The target was endodeoxyribonuclease RusA from Gimesia fumaroli.

Target sequence: MQRMESVKFSVPGAPVAQPRQKFKRMGGFISNYTPEKHPVTDYKKAIRLSALEAYQGKPDGGPIALEVVFVFPRQSNKRWKTKPMPRYLHVQRNDVDNLLKAVMDALNEKIWVDDKQVCKVTATKWRAAGDEEPHTEITIKPINVG

Starting minibinder: QEEEEEEEERRRERRRSLRMRLRFLIVILKVYIRRYKKRGFTKRSIEILKELVESIKEVVEELRKQ

The predicted pose of the binder on its target:
């Protein structure tokens, strides 16, 4: 089986987590409605566009390792006038699993055939360095088996 | 009356959501343009810019309706 080469690309924009579907009672009735397009839709589009630019091959069919670095906007109270202002860990919302959900949904059928192929995931949430714009760094590698 | 207040709240939320989307799309469009100015424009990069412009148009049209 012809395997993909490793690929790494950067996605502009602040990371956005996949929202959870909720049911809400309204006037004693259970109401289901499709929410209008959530900002995650645009984030997923940015991921897909970056991926298609970085990888023009057919979706890979073998085991995949996925590494994602999420870089959120730096908090205003963590800015000072003297450098350096390095990245620091993001310990606020959103949860890393919901962020990963958005990334995997966007990449499914683009770089790999099915999410089930993703056997290893590493994800880190950061707040941006002082000279850094928010973005998402994605690295995808084939896992070679025997 | 309650129904009207709920509808007004829904419209305010929709406008906030659309403004958030517009801000996001404009930010990423600027980054892609800066990237392509540095790397050069290709047929693929033009297609990417078109996709982003179409998304912005959609959001602006929805804002106009609100």
């Amino acid at each position: 089986m012809q395997r993909m080469e490793s690929v790494k690309f950067s996605v502009p924009g602040a990371p956005v987590a996949q929202p959870r579907q909720k049911f809400k009672r309204m006037g004693g009735f259970i109401s289901n409605y499709t929410p209008e397009k959530h900002p995650v839709t645009d984030y997923k589009k940015a991921i897909r566009l970056s991926a298609l630019e970085a990888y023009q091959g057919k979706p890979d069919g073998g085991p995949i390792a996925l590494e994602v670095v999420f870089v959120f906007p730096r908090q205003s109270n963590k800015r000072w006038k003297t450098k350096p202002m390095p990245r620091y860990l993001h310990v606020q919302r959103n949860d890393v699993d919901n962020l990963l959900k958005a990334v995997m949904d966007a990449l499914n059928e683009k770089i790999w055939v099915d999410d089930k192929q993703v056997c290893k995931v590493t994800a880190t949430k950061w707040r941006a360095a002082g000279d850094e714009e928010p973005h998402t760094e994605i690295t995808i590698k084939p896992i070679n088996v025997g | 009356q309650e129904e009207e207040e709920e509808e007004e709240e829904r419209r305010r939320e929709r406008r906030r959501s659309l403004r958030m989307r517009l801000r996001f799309l404009i930010v990423i469009l600027k980054v892609y343009i800066r990237r392509y100015k540095k790397r050069g424009f290709t047929k693929r990069s033009i297609e990417i810019l078109k996709e982003l412009v179409e998304s912005i148009k959609e959001v602006v049209e929805e804002l106009r309706k609100q």

All structures and binding outcomes described here were computed, and none was measured in an assay.

The first step made the replacement Arg39Val in the binder's first helix, where the arginine had formed a salt bridge with target Glu53. Per the predictions, this compromised binding, so the starting design remained the running best. Valine found no steady partner, and binder Arg34 also lost its salt bridge with target Glu133. A short, uncharged side chain probably could not serve this acidic edge of the site.

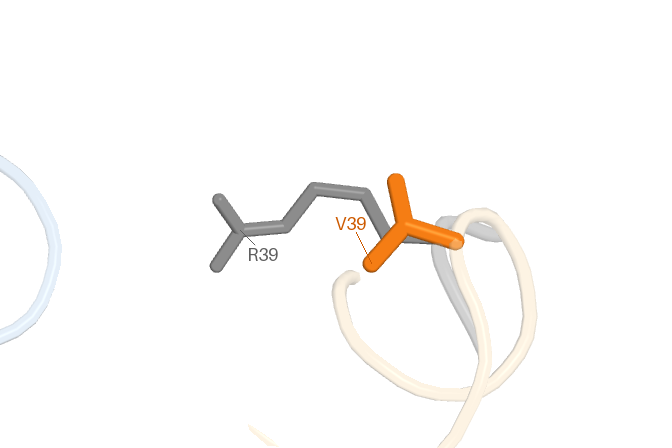
Arg39Val, with the old binder laid onto the new pose and no target residue near enough to draw; close-ups show old side chains in gray, new ones in orange and target residues in blue. Throughout, dashed lines are the polar contacts of just the one model drawn; the discussion ignores those that don't recur across predictions.

Phe24Leu altered a first-helix ring that had rested against target Gly13, Asp42 and Tyr43. The binder was now predicted to bind much less readily, and the replacement was dropped. Leucine still reached Gly13 and Asp42 but lost Tyr43, suggesting that this spot needed a broad aromatic face as well as hydrophobicity.

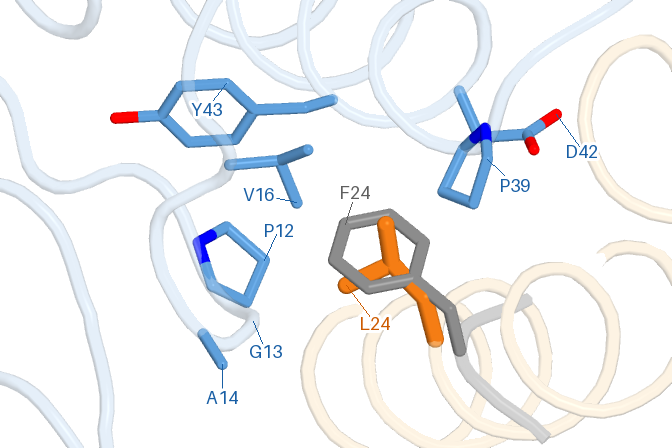
Phe24Leu among target Gly13, Asp42, Tyr43 and their neighbors.

Arg14Ser/Ile28Leu changed the first helix in two places. Arg14 had paired with target Glu36, and Ile28 had leaned on target Pro12. The modelled outcome was a steep decline, and both were discarded. No reliable bound arrangement emerged, so the lost charge and the altered branching could not be weighed separately.

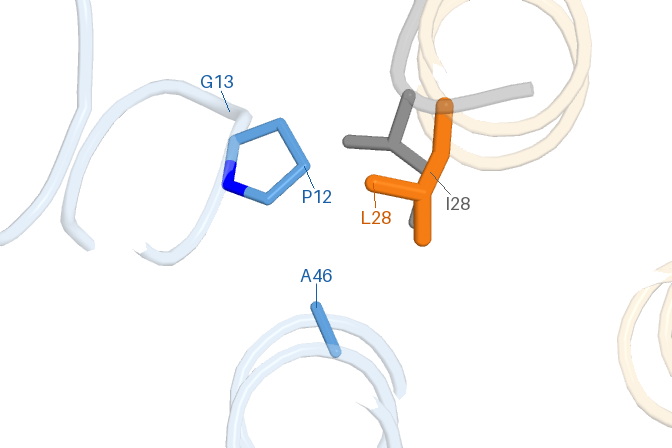
Ile28Leu near target Pro12, Gly13 and Ala46.

Arg14Lys/Glu58Leu involved a salt bridge from each helix, Arg14 to target Glu36 and Glu58 to target Lys37. The pair appeared to weaken predicted binding and was not kept. Lys14 only grazed Lys37, Leu58 had no lasting contact, and binder Glu51 lost its bridge to target Lys45. Poorer charge pairing was a plausible cause, though neither replacement was tested alone.

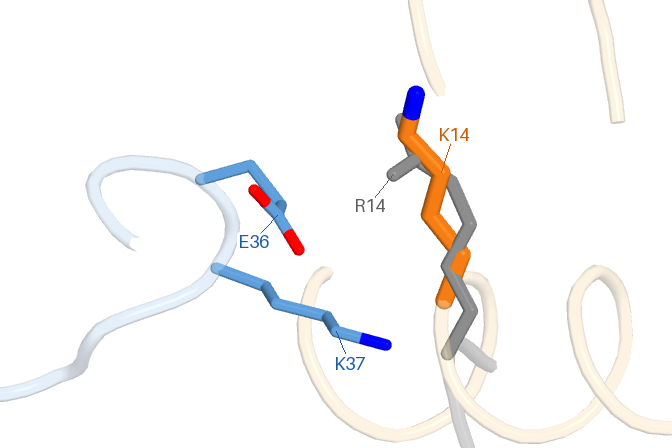
Arg14Lys beside target Glu36 and Lys37.

Glu4Gly fell near the binder's N-terminus, where glutamate had made no steady contact with the target. The binder was expected to bind about as before, and the running best stood. Glycine made no lasting contact either. It tends to loosen helices, but that apparently mattered little away from the interface.

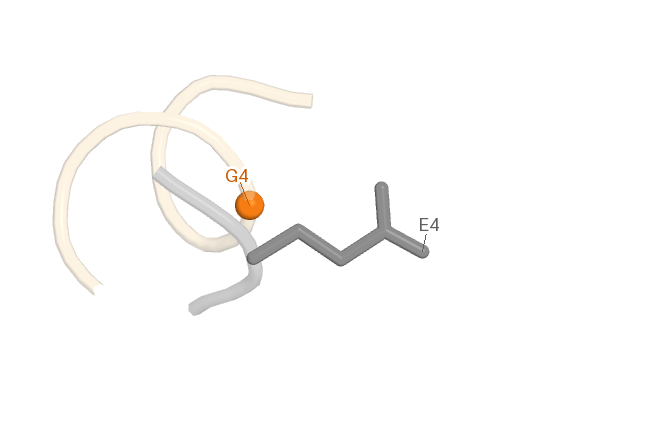
Glu4Gly, with no target residue near enough to draw.

The next step was Arg21Lys. This first-helix arginine had lain against target Lys37 and Pro39 while forming a salt bridge with Asp42. The computed result was a large decline, and arginine stayed. The complex could not be placed with confidence. Since the charge was preserved, arginine's longer reach and flat, hydrogen-bonding guanidinium group were probably what counted.

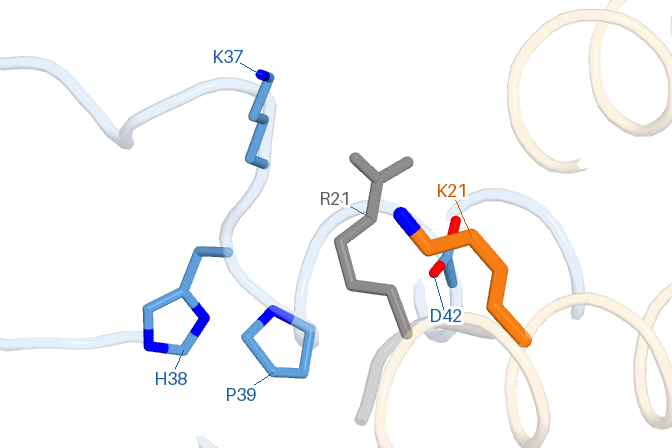
Arg21Lys near target Lys37, His38, Pro39 and Asp42.

Glu2Asp/Ser17Lys came next, both in the first helix. Glu2 had lacked a steady partner, and Ser17 had only brushed target Lys37 and Pro39. Per the predictions, the pair boosted binding, and this design became the running best. Asp2 remained unengaged, while Lys17 reached target Glu36 and formed a salt bridge. That added charge pair was a plausible explanation, although no variant isolated it.

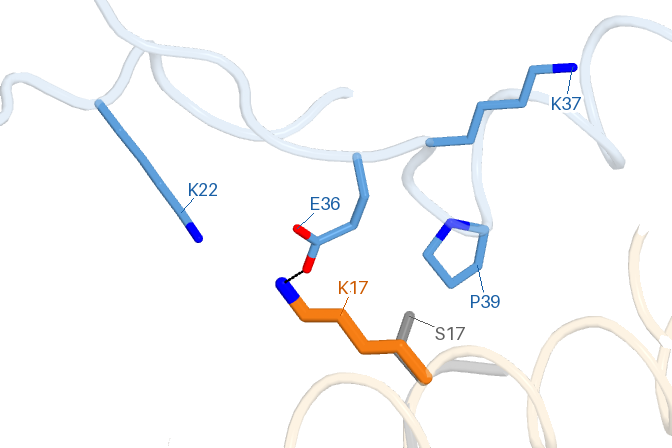
Ser17Lys near target Lys22, Glu36, Lys37 and Pro39.

Ser45Lys changed a second-helix residue that had made only glancing contact with target Glu53. The binder was now predicted to bind far less readily than the running best, and serine was retained. Lysine likewise just skimmed Glu53, forming no salt bridge. The contacts did not explain so large a loss.

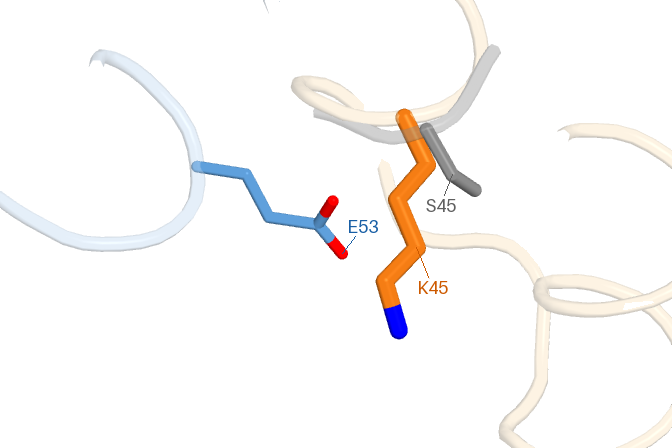
Ser45Lys beside target Glu53.

Ile48Val/Leu52Asp altered the second helix, where both residues had packed against target Leu49 and Ile48 had also touched Glu53. The modelled outcome was a sharp decline, and neither was kept. No dependable pose was found. Shrinking one side chain and charging the other probably spoiled the hydrophobic cover over Leu49, though their shares were unknown.

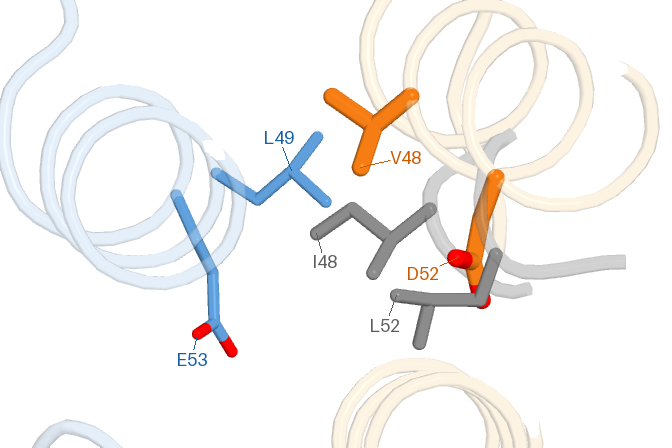
Ile48Val/Leu52Asp near target Leu49 and Glu53.

Phe24Leu/Leu25Phe swapped neighboring binder residues. Phe24 had contacted target Gly13, Asp42 and Tyr43, and Leu25 had rested on Asp42. The swap appeared to compromise predicted binding severely and was set aside. The pose became uncertain. Phe24Leu had already fared badly alone, and a ring one position along, pointing in a different direction, evidently did not compensate.

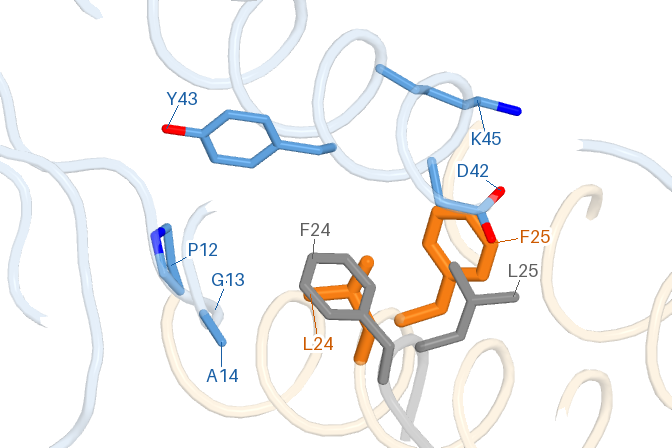
Phe24Leu/Leu25Phe near target Gly13, Asp42, Tyr43 and Lys45.

Arg35Lys replaced a first-helix side chain that had hydrogen-bonded to the backbone of target Ser10, in a strand. The binder was expected to bind less readily, so arginine stayed. Lysine paired with target Glu53 instead, while the salt bridges from binder Arg34 to target Glu133 and binder Glu58 to target Lys37 disappeared. The new pairing seemingly could not make up for the lost anchor and wider disturbance.

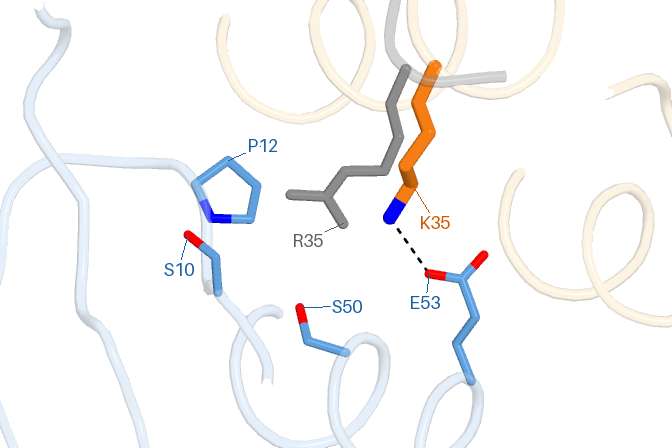
Arg35Lys near target Ser10, Pro12, Ser50 and Glu53.

Met20Leu changed a first-helix residue that had lightly touched target Pro39. The computed outcome was a decline, and methionine was kept. Leucine held no steady contact, although binder Arg44 gained one with target Gln56. Methionine's longer, flexible chain may have suited this rim position, but so faint a contact offered only a weak explanation.

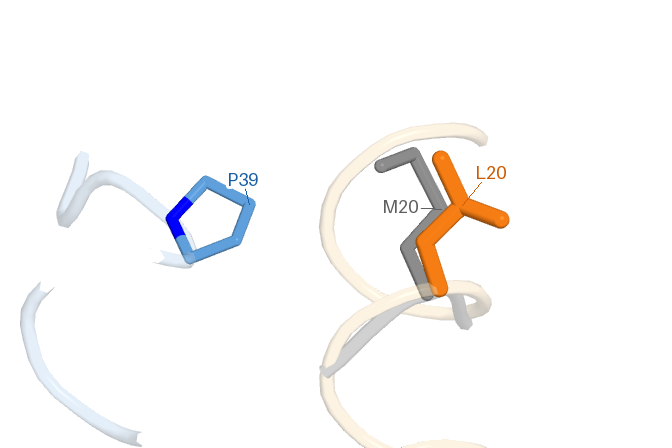
Met20Leu beside target Pro39.

Arg44Phe altered a second-helix arginine that, in the running best, had hydrogen-bonded to the backbone of target Leu52. Per the predictions, binding suffered greatly, and the replacement was rejected. Phenylalanine lay against target Glu53 instead. A nonpolar ring could not donate the hydrogen bond and was probably a poor neighbor for a carboxylate.

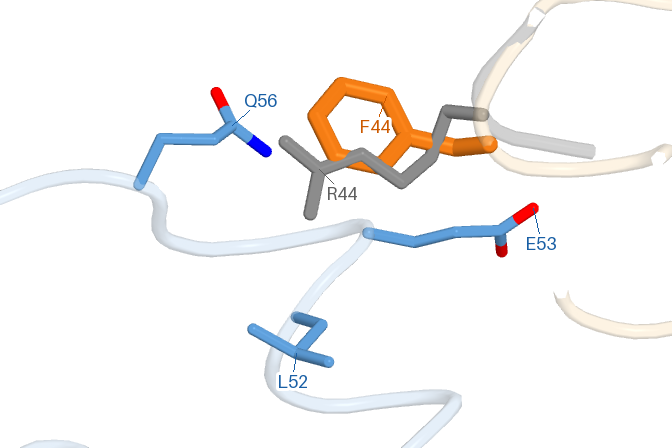
Arg44Phe near target Leu52, Glu53 and Gln56.

Phe24Ser returned to the binder ring lying against target Gly13, Asp42 and Tyr43. The binder was now predicted to bind much less readily, and the running best was unchanged. No trustworthy pose remained. Serine presumably left empty most of the space the ring had filled.

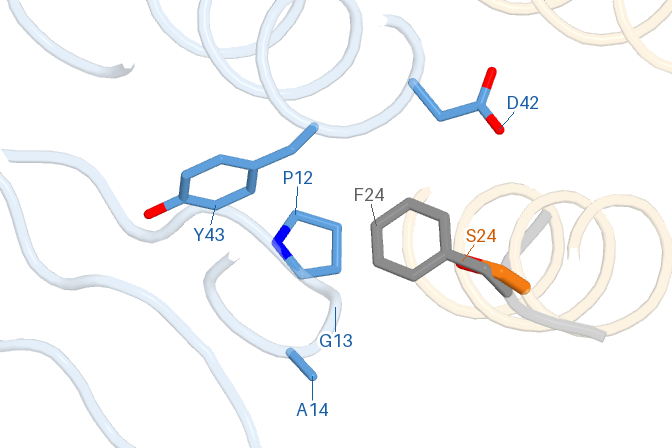
Phe24Ser near target Gly13, Asp42 and Tyr43.

Phe24Tyr changed the same ring, with its contacts to target Gly13, Asp42 and Tyr43. The modelled outcome was an improvement, and tyrosine joined the running best. It kept those contacts, extended to target Ala14 and Val16, and hydrogen-bonded to the Ala14 backbone. The hydroxyl likely secured the target's loop while the ring preserved the packing.

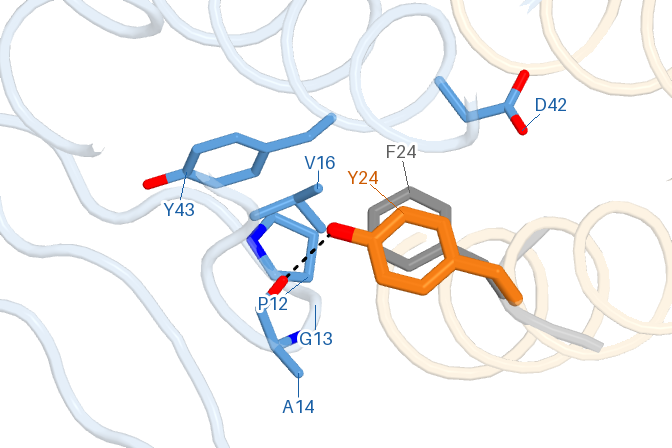
Phe24Tyr among target Gly13, Ala14, Val16, Asp42 and Tyr43.

Tyr32Phe altered a first-helix residue that had packed against target Pro12 and hydrogen-bonded to Ser50 and the backbone of Ala46. It appeared to boost predicted binding and was carried forward. Phenylalanine gave up those bonds but nestled against Pro12, Leu49 and Ser50, and binder Ile28 gained contact with Ala46. Burying a hydroxyl means stripping away its water, and in this largely nonpolar spot closer packing was probably worth more than the hydrogen bonds.

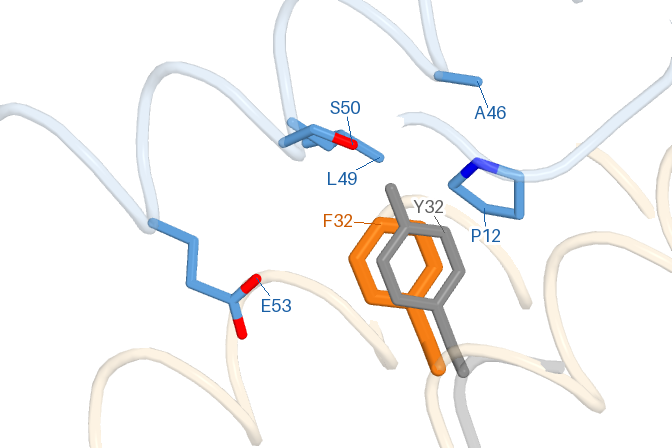
Tyr32Phe among target Pro12, Ala46, Leu49 and Ser50.

Tyr24Arg replaced the binder tyrosine that had spanned target Gly13, Ala14, Val16, Asp42 and Tyr43 and bonded to the Ala14 backbone. The binder was expected to bind far less readily, so tyrosine stayed. Arginine kept the hydrogen bond but lost the packing, and binder Arg14 lost its bridge to target Glu36. The bond apparently helped only when an aromatic ring came with it.

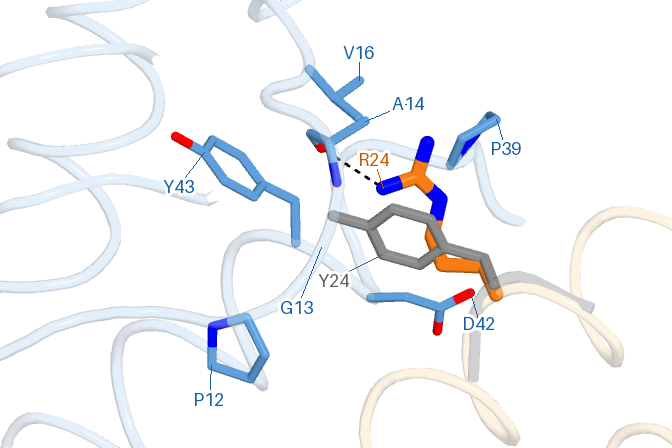
Tyr24Arg near target Gly13, Ala14, Val16, Asp42 and Tyr43.

Ile28Val/Glu51Gly involved both helices. Ile28 had contacted target Pro12 and Ala46, while Glu51 had paired with target Lys45 and rested on Leu49. The computed outcome was a decline, and neither was adopted. Valine kept the same partners, but glycine offered only a backbone hydrogen bond to Lys45. The lost salt bridge, a looser helix or valine's smaller bulk could each have contributed.

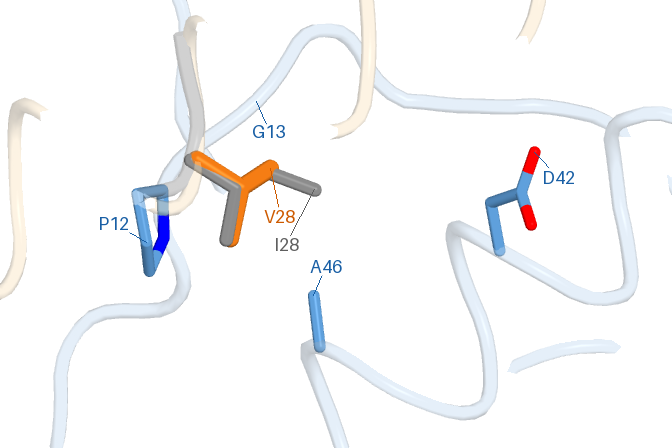
Ile28Val near target Pro12, Gly13, Asp42 and Ala46.

The best design overall carried Glu2Asp/Ser17Lys/Phe24Tyr/Tyr32Phe. It was predicted to bind far better than the starting design, with a confidently modelled interface.

Final sequence: QDEEEEEEERRRERRRKLRMRLRYLIVILKVFIRRYKKRGFTKRSIEILKELVESIKEVVEELRKQ

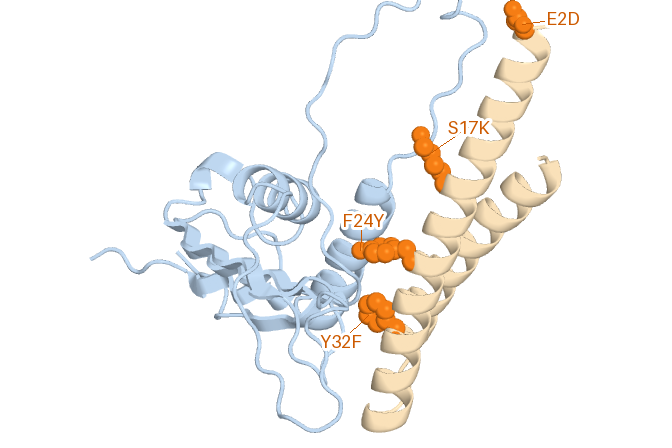
The whole final complex, with the target in pale blue, the binder in pale orange and side chains that differ from the start as orange spheres.

The predictions favored a binder with two distinct aromatic anchors. Position 24 did best with tyrosine, filling the space by target Tyr43 and bonding to the Ala14 backbone, whereas position 32 did better with phenylalanine against target Pro12 and Leu49. Around them, the best design kept hydrophobic Ile28 and Val31 on target Pro12, and Ile48 and Leu52 on target Leu49.

At the edges, the predictions favored long, charged side chains: binder Arg14 and Lys17 facing target Glu36, Arg21 facing Asp42, Arg35 at the Ser10 backbone and Arg44 near Leu52, with Glu51 and Glu58 answering target Lys45 and Lys37. Support for positions 14, 17, 28, 48, 51, 52 and 58 came only from paired replacements. The changes to avoid, by these predictions, were losing the ring at 24, substituting lysine at 21, 35 or 45, trading Met20 for leucine, making 39 or 44 nonpolar, and thinning or charging the hydrophobic cover over target Leu49.